# Mutations in a minibinder designed against RlpA

The target was the probable endolytic peptidoglycan transglycosylase RlpA from Fibrobacter sp.

Target sequence, possibly a single domain: MGCAGLNKKISQRQGFNRPQNMQKFYKTKSVKPGEEFKGKASYYGPGFHGKLTASGEVYDQNAMTCAHKTLPFQTKLLVTNLSNQKSVEVVVTDRGPYKDDRILDLSVGAAKKIGLIEAGVAKVSAKIISDK

Starting minibinder sequence: QSLAEILEAYAEAYRANYERIRNDYEVELKKKGKKPSKLSKKEKEEREREIQKILRKIMKEVLKRLLKQQ

Here is the predicted structure of the unmutated complex.
């Protein structure tokens, strides 16, 4: 690998862009498409629109996003409100929730799509979905 | 990304995450029939300590991500 000045046949860095190899080295929770978990979900309170999330993305209350304590950012979830069976796909962009036994906080937009706003909290099922 | 941009993003994330955590505590108090203005000085100090423990964990992750964006 010491052939400076030539050589692009050796994988140094190969791809020297390393995005895909960085996935191998991240210490993230293992994610299996199709994995499903249940718990209580709520949604972001007022006043957070436009503020930075833990992922560094700006929270847009109209986008379909969620907060989770440990799932890797950009994980896609199919979230189903178990009281009415309405579903929405969301992307994990933030951390939390931190109080009580909730497993997810949805964006306001996602909560609207599954009829969660009036109840404030509901039991949900969240399924990790593969990108298709 | 300059150092100034990293520090600004960190401060913005700190404020946003602090507000989210504090909002969780206010919602929980409301469920218990209590108002934040009725908390004693000691109760407010304990809430703040709990918030700071959570925030420390989050801000470690935030900083790690901000440094990787360089």
């Amino acid at each position: 690998m010491g052939c400076a000045g030539l050589n692009k046949k050796i994988s140094q860095r190969q791809g020297f862009n390393r995005p895909q190899n960085m996935q191998k080295f991240y210490k993230t929770k293992s994610v299996k498409p199709g994995e499903e978990f249940k718990g209580k979900a709520s949604y972001y309170g007022p006043g957070f629109h436009g503020k930075l999330t833990a992922s560094g993305e700006v929270y847009d209350q109209n986008a379909m996003t969620c907060a989770h304590k440990t799932l890797p950012f950009q994980t896609k979830l199919l979230v189903t409100n178990l009281s009415n069976q309405k579903s929405v796909e969301v992307v994990v962009t933030d951390r939390g929730p931190y109080k009580d036994d909730r497993i997810l906080d949805l964006s306001v937009g996602a909560a609207k799509k599954i009829g969660l706003i009036e109840a404030g909290v509901a039991k949900v099922s969240a399924k990790i979905i593969s990108d298709k | 990304q300059s150092l100034a941009e990293i520090l600004e993003a960190y401060a913005e994330a700190y404020r946003a995450n602090y507000e989210r955590i504090r909002n969780d505590y206010e919602v929980e108090l409301k469920k218990k029939g209590k108002k934040p203005s009725k908390l004693s000085k000691k109760e407010k100090e304990e809430r703040e300590r709990e918030i700071q423990k959570i925030l420390r964990k989050i801000m470690k992750e935030v900083l790690k991500r901000l440094l990787k964006q360089q």

All structures and binding changes described here were predicted by a computational model, and none was observed experimentally.

1. The first candidate carried p.Ala16Gly, p.Arg20Met and p.Arg65Glu. In binder helix 1, Ala16 had touched target Lys51, while Arg20 had lain against target Tyr44 and Phe48, formed salt bridges with Asp94 and Asp105, and hydrogen-bonded to the Arg95 backbone. Arg65, in helix 2, had touched target Ser55 and Phe73. Predicted affinity fell relative to the starting design. No reliable complex emerged, but losing the positive charge beside the target's aspartates may have contributed.

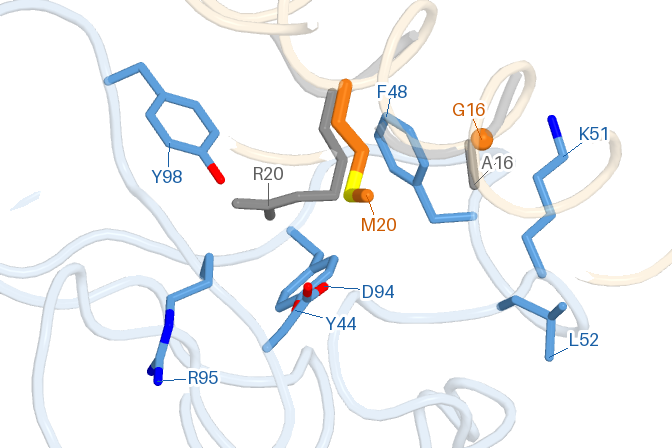
Mutations p.Arg20Met and p.Ala16Gly are overlaid on the earlier pose, with old side chains gray, new ones orange and target residues, including Tyr44, Phe48 and Lys51, blue. Throughout, dashed lines are the polar contacts of just the one model drawn; the text follows the consensus of the predictions, so the two can differ.

2. Mutation p.Glu19Arg was paired with p.Lys68Ser. Binder Glu19 had touched target Phe48 and formed a salt bridge with Lys51, whereas binder Lys68 had no lasting contact. This candidate was a poorer predicted binder than the starting design. Its placement was uncertain, though an arginine near target Lys51 could have turned attraction into repulsion.

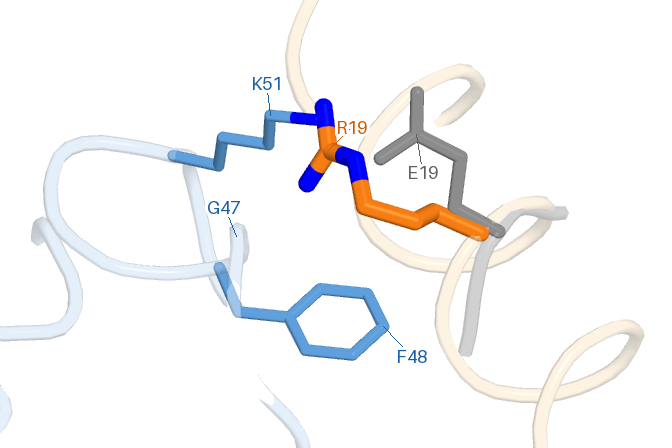
Mutation p.Glu19Arg is overlaid on the earlier pose beside target Gly47, Phe48 and Lys51.

3. Helix 1 received p.Glu19Pro, p.Arg20Met and p.Glu28Asp. The old residues had formed salt bridges with target Lys51, with Asp94 and Asp105, and with Lys99, respectively. Together the mutations were predicted to diminish binding. The new contacts could not be established. Proline may have distorted the helix, and methionine could not have supplied arginine's charge.

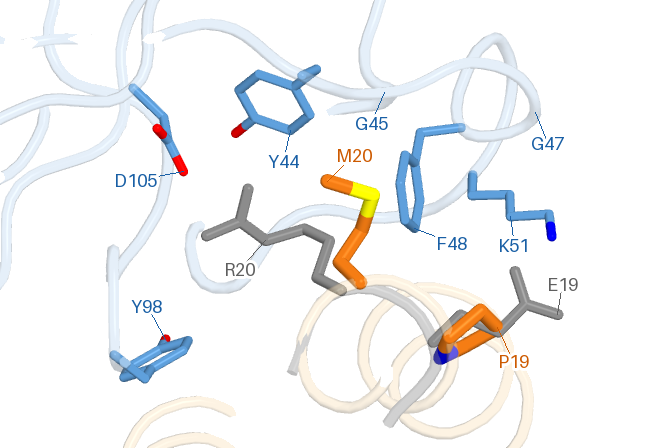
Mutations p.Arg20Met and p.Glu19Pro are superimposed on the earlier pose near target Phe48, Lys51 and Asp105.

4. Helix 2 received p.Ile58Leu and p.Glu61Ser. Binder Ile58 had rested against target Ala54 and Tyr98, and Glu61 had formed a salt bridge with target Arg95. Predicted affinity was lower, and the model did not settle on a binding position. Loss of the salt bridge was one possible cause, although the leucine's effect could not be separated.

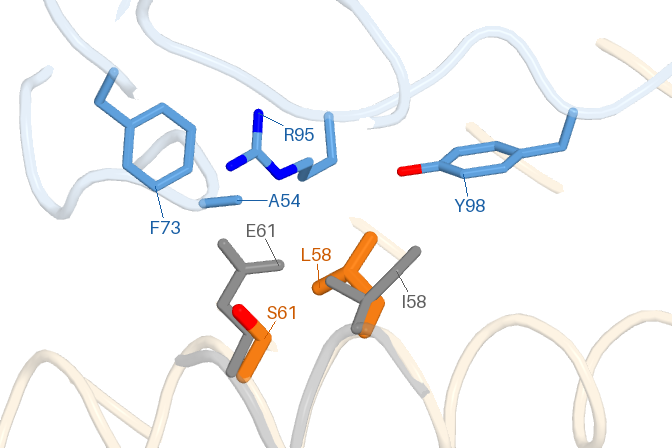
Mutations p.Ile58Leu and p.Glu61Ser are overlaid on the earlier pose near target Ala54, Arg95 and Tyr98.

5. Mutations p.Glu61Asn and p.Arg65Asp replaced the glutamate paired with target Arg95 and the arginine touching target Ser55 and Phe73. The result was a poorer predicted binder, so the starting design was retained. No dependable structure was available, but the missing charge at binder position 61 was again a possible reason.

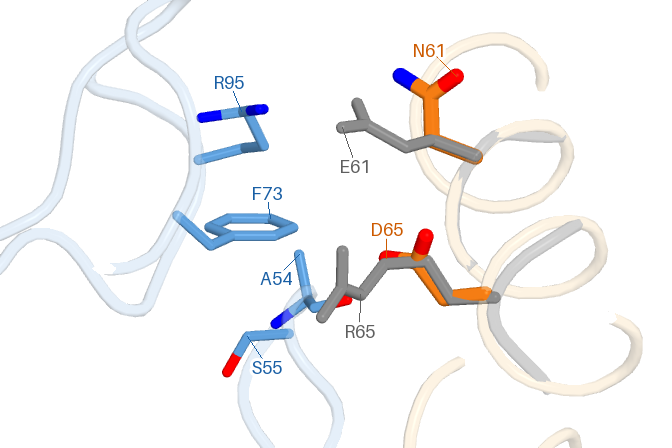
Mutations p.Arg65Asp and p.Glu61Asn are placed on the earlier pose near target Ser55, Phe73 and Arg95.

6. This candidate combined p.Arg20Lys and p.Glu28Asp, shortening both side chains while keeping their charges. Binder Arg20 had reached past target Tyr44 and Phe48 to Asp94 and Asp105, and Glu28 had paired with target Lys99. Predicted affinity rose sharply, making this the best design so far. Lys20 kept the aromatic contacts and the Asp105 salt bridge, but only touched Asp94 and lacked the hydrogen bond to target Arg95. Asp28 touched target Lys99 without a salt bridge and lay near the like-charged Asp100. Elsewhere, binder Glu12 gained a salt bridge with target Arg13, and Arg65 a hydrogen bond to target Tyr26. The local contacts did not explain so large a gain.

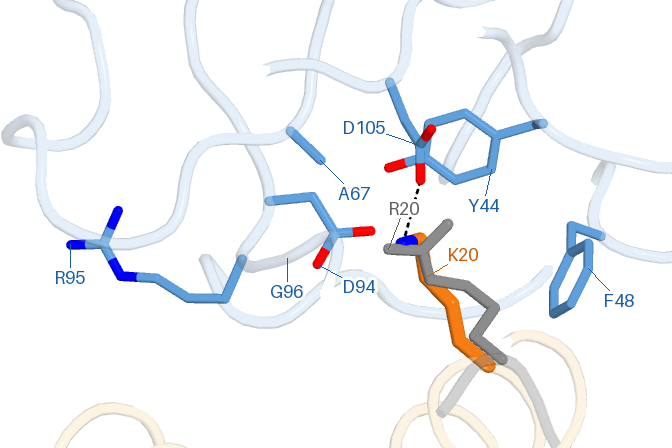
Mutation p.Arg20Lys is shown with target Tyr44, Phe48, Asp94 and Asp105.

7. Mutation p.Ala9Ile enlarged a helix 1 residue that had only grazed target Arg13, Phe16 and Leu52. Predicted affinity fell relative to candidate 6. The isoleucine just brushed Arg13 and Leu52, while binder Asp24 gained contact with target Pro97 and Arg65 lost its hydrogen bond to target Tyr26. The extra bulk may have nudged the binder without adding useful packing of its own.

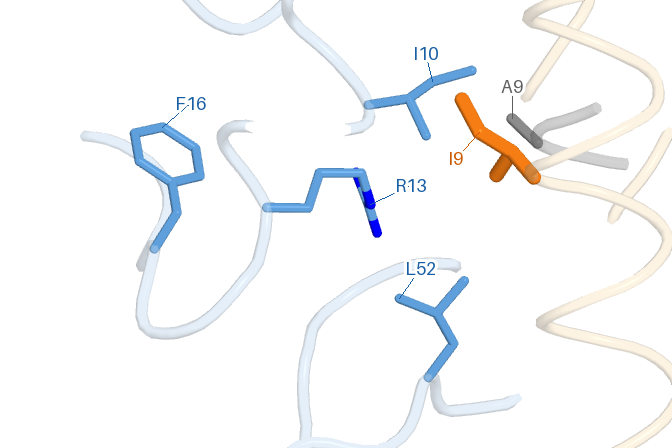
Mutation p.Ala9Ile is shown with target Ile10, Arg13, Phe16 and Leu52.

8. Mutations p.Glu12Leu, p.Ile58Arg and p.Arg65His came together. Binder Glu12 had contacted target Arg13 and Leu52, and Ile58 had touched target Ala54, Arg95 and Tyr98. Arg65 had lain against target Asn17 and Met22, with hydrogen bonds to Tyr26 and the Ser55 backbone. This was a far poorer predicted binder, with no well-defined placement. One plausible cost was putting a long, positive side chain into a partly hydrophobic site beside target Arg95.

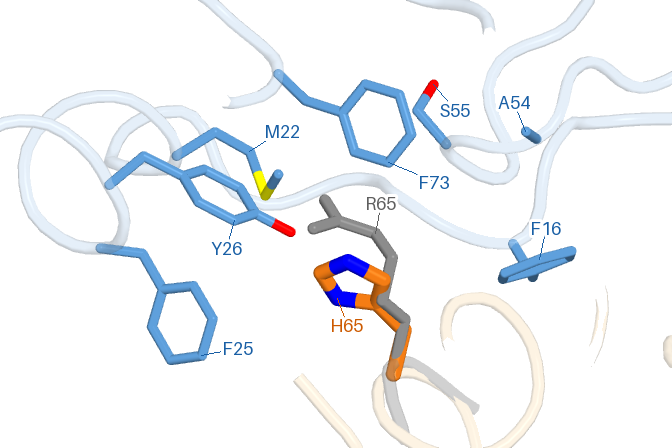
Mutation p.Arg65His is overlaid on the earlier pose near target Met22, Tyr26 and Ser55.

9. Mutations p.Glu61Lys and p.Arg65Glu reversed two charges on helix 2. Glu61 had touched target Phe73 and paired with Arg95, while Arg65 had hydrogen-bonded to target Tyr26 and Ser55. Predicted affinity fell steeply. The new contacts were uncertain, but repulsion between binder Lys61 and target Arg95 may have played a part.

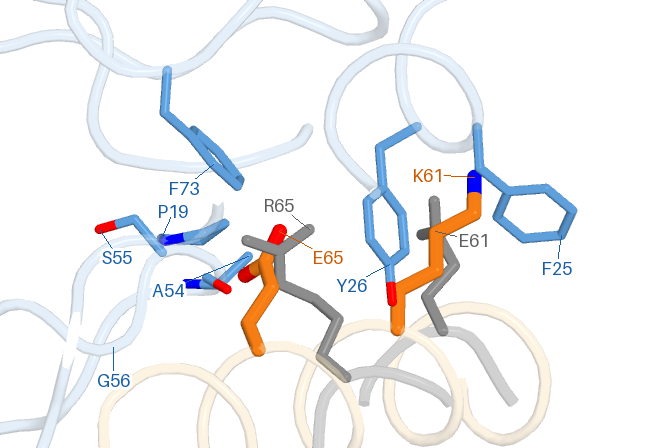
Mutations p.Arg65Glu and p.Glu61Lys are shown with target Tyr26, Ser55 and Phe73.

10. This candidate carried p.Glu12Gln, p.Ile21Trp and p.Glu61Arg. The two binder glutamates had formed salt bridges with target Arg13 and Arg95, respectively, and Ile21 had leaned on target Tyr98. The set was predicted to diminish binding greatly, and no trustworthy complex resulted. Crowding by tryptophan and a positive charge facing Arg95 were both possible causes.

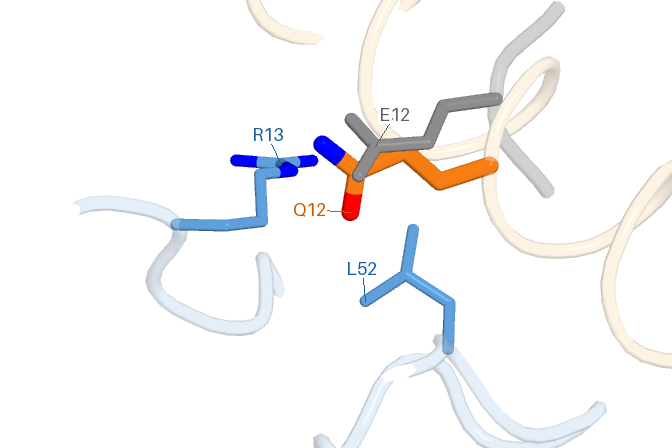
Mutation p.Glu12Gln is superimposed on the earlier pose beside target Arg13 and Leu52.

11. Mutations p.Asn17His, p.Arg47Leu and p.Arg65Asn spanned both helices. Binder Asn17 had touched target Ala54, Arg47 had no lasting contact, and Arg65 had reached target Asn17, Met22, Tyr26 and Ser55. Predicted affinity was higher than for candidate 6, and all three mutations were carried forward. The binder shifted, with His17 lying against target Phe48 and Thr53 and hydrogen-bonding to the Leu52 backbone. Asn65 bonded to the backbone of target Ala54 and touched Ser55, while Leu47 found no steady partner. Binder Leu66 now met target Leu52, Ala16 met target Phe48, and Lys31 paired with target Asp101, although binder Glu12 and Glu19 lost their salt bridges. The new backbone bonds and packing may have outweighed those losses, but no single mutation could be credited.

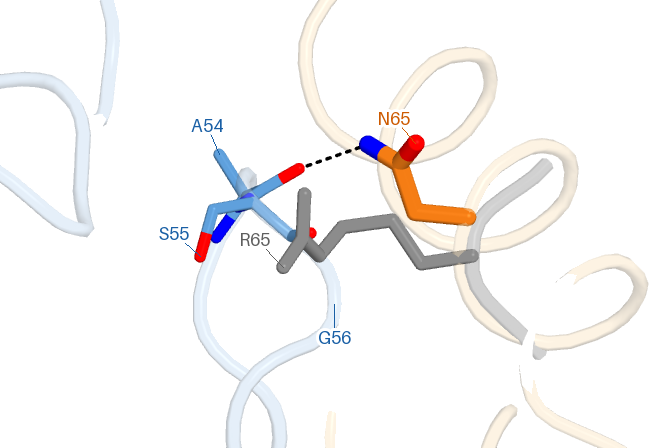
Mutation p.Arg65Asn is shown near target Ala54, Ser55 and Gly56, with the old binder overlaid on the new pose.

12. Mutation p.Ile58Val trimmed one carbon from a helix 2 side chain that had rested on target Tyr98. It was predicted to boost binding, and this candidate became the best design so far. Valine kept the Tyr98 contact, and binder Glu61, a helical turn away, regained a salt bridge with target Arg95. The smaller side chain may have left room for that pair to meet.

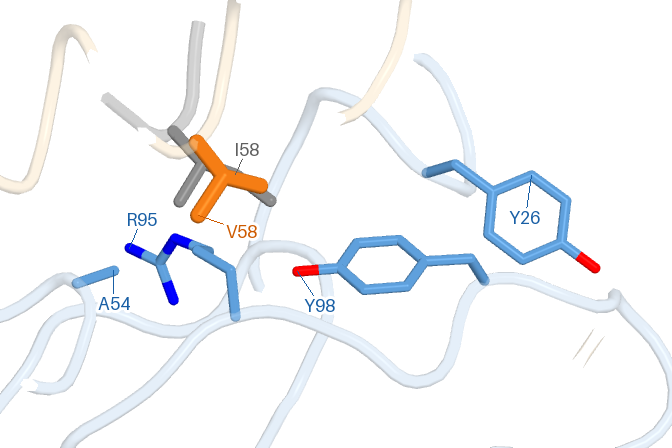
Mutation p.Ile58Val is shown with target Tyr26, Ala54, Arg95 and Tyr98.

13. Helix 1 received p.Glu12Met and p.Lys31Leu. Glu12 had touched target Lys51, and Lys31 had paired with target Asp101 while lying near the like-charged Lys40. Predicted affinity was much lower than for candidate 12. The binder moved, and neither new residue held a contact with the target. Replacing both charges with hydrophobic groups may have favored a different placement, though the contacts did not show why.

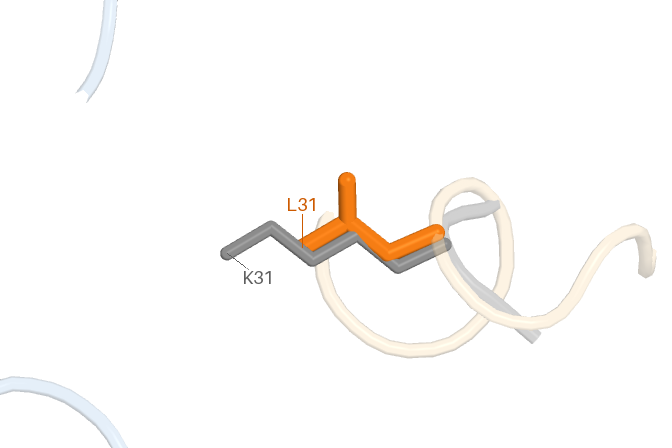
Mutation p.Lys31Leu is shown with the old binder overlaid on the new pose and no target residue near enough to draw.

14. Mutation p.Lys30Arg changed a helix 1 residue that had made no persistent contact with the target. Predicted affinity was about the same, and the mutation was not kept. Arginine also found no partner and preserved the charge, which probably explained the lack of effect.

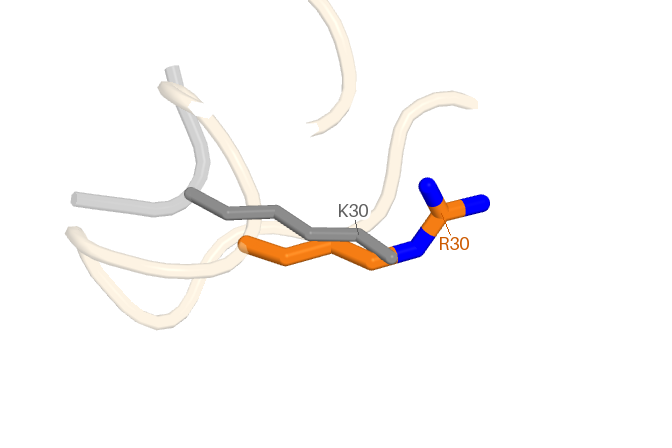
Mutation p.Lys30Arg is shown with no target residue close enough to draw.

15. Mutations p.Gln1Met, at the binder's N-terminus, and p.Val27Phe, in helix 1, replaced residues without stable target contacts. Predicted binding was essentially unchanged, and neither was kept. Met1 remained free, and Phe27 only brushed target Asp100 and Arg102, apparently too lightly to matter.

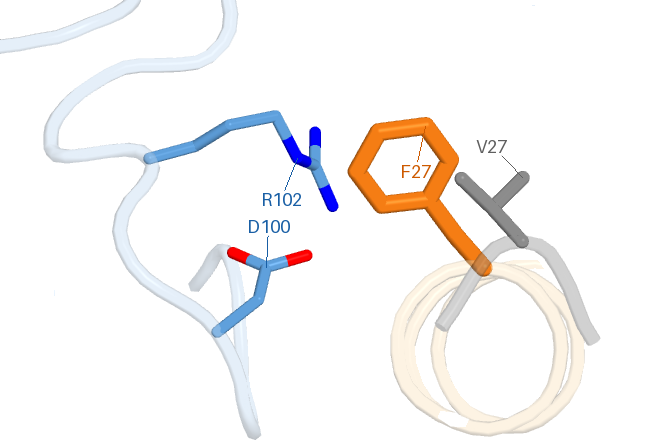
Mutation p.Val27Phe is shown with target Asp100 and Arg102.

16. This candidate combined p.Lys20Gln with the reversion p.Asp28Glu. Binder Lys20 had lain against target Tyr44 and Phe48 and paired with Asp105, while Asp28 had touched target Lys99. The result was a poorer predicted binder. Gln20 kept the aromatic contacts and Glu28 still touched Lys99, so the lost Asp105 salt bridge was the likeliest cause, although neither mutation was tested alone.

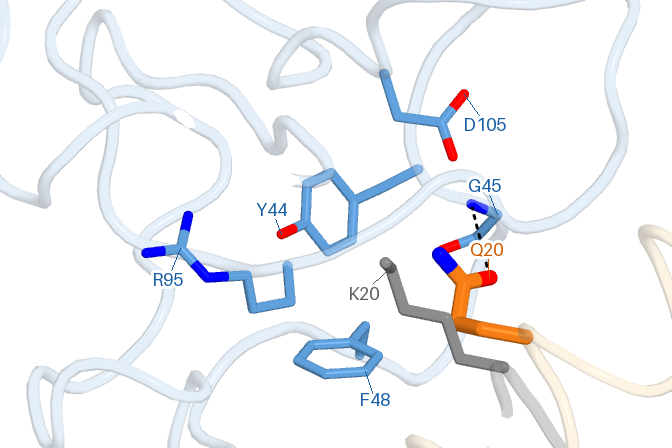
Mutation p.Lys20Gln is shown with target Tyr44, Phe48 and Asp105.

17. Mutation p.Glu12Met was made alone, replacing the glutamate that had touched target Lys51. Predicted affinity held about level, and the glutamate was retained. Methionine touched Lys51 too, suggesting that this contact did not need a charge. This mutation by itself therefore did not account for the result of candidate 13.

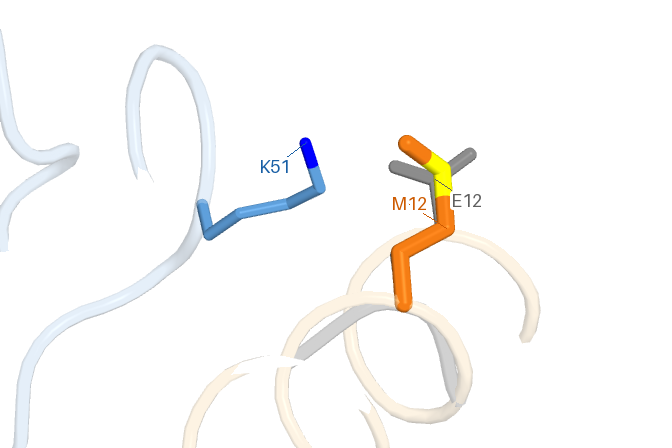
Mutation p.Glu12Met is shown beside target Lys51.

18. Mutation p.Lys31Glu reversed the charge of the binder residue paired with target Asp101 and close to Lys40. Predicted affinity hardly moved, and the lysine stayed. Glu31 lost the salt bridge and lay near the like-charged Asp101, but relief of the repulsion from Lys40 may have compensated. Loss of that salt bridge alone thus seemed insufficient to explain candidate 13.

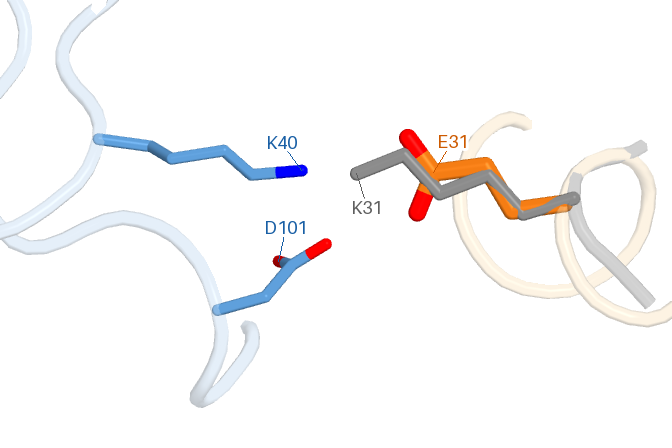
Mutation p.Lys31Glu is shown with target Lys40 and Asp101.

19. Mutation p.His17Phe was paired with the reversion p.Asn65Arg. Binder His17 had touched target Phe48 and Thr53 and hydrogen-bonded to the Leu52 backbone, while Asn65 had bonded to the backbone of target Ala54 and touched Ser55. Predicted affinity fell sharply, and the binder could not be placed reliably. Phenylalanine lacked histidine's hydrogen-bonding nitrogens, and arginine may have been too long for the shifted arrangement, but their effects were not separated.

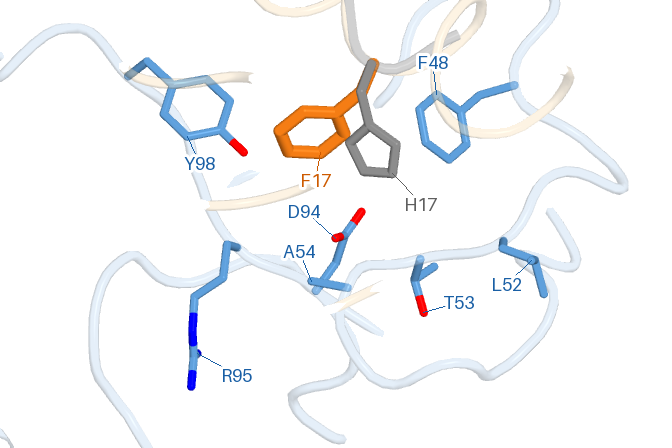
Mutation p.His17Phe is overlaid on the earlier pose near target Phe48, Leu52 and Thr53.

The best design overall was candidate 12, a far better predicted binder than the starting design, with a confidently modelled interface. It carried p.Asn17His, p.Arg20Lys, p.Glu28Asp, p.Arg47Leu, p.Ile58Val and p.Arg65Asn.

Final sequence: QSLAEILEAYAEAYRAHYEKIRNDYEVDLKKKGKKPSKLSKKEKEELEREIQKILRKVMKEVLKNLLKQQ

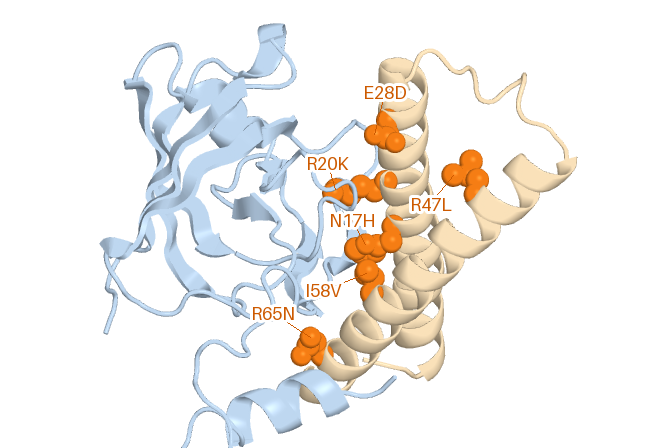
The final complex is shown with the target pale blue, the binder pale orange and side chains that differ from the start as orange spheres.

On binder helix 1, the predictions favored lysine at position 20, where its hydrocarbon stem could lie against target Tyr44 and Phe48 while its charge met Asp105. They also favored the combination of histidine at 17 and asparagine at 65, polar side chains that bonded to the target backbone at Leu52 and Ala54. On helix 2, they favored a compact hydrophobic residue at 58 against target Tyr98, with glutamate at 61 facing target Arg95. Only the benefit of Val58 was isolated, and the other preferences were inferred from combined mutations.

Around these positions, binder Ala9, Ala13, Val62 and Leu66 surrounded target Leu52, while Ile21 and Ile54 packed against target Tyr98. Binder Asp24, which was never varied, bonded to the Tyr98 backbone and paired with target Arg102. Binder positions 1, 12, 27, 30 and 31 tolerated certain substitutions without predicted gain.

The predictions disfavored designs with a neutral residue at binder position 20, a neutral or positive one at 61, or isoleucine at 9. They also disfavored the combinations that put proline into helix 1, tryptophan at 21 or arginine at 58, that paired Met12 with Leu31, or that replaced His17 and Asn65 with phenylalanine and arginine.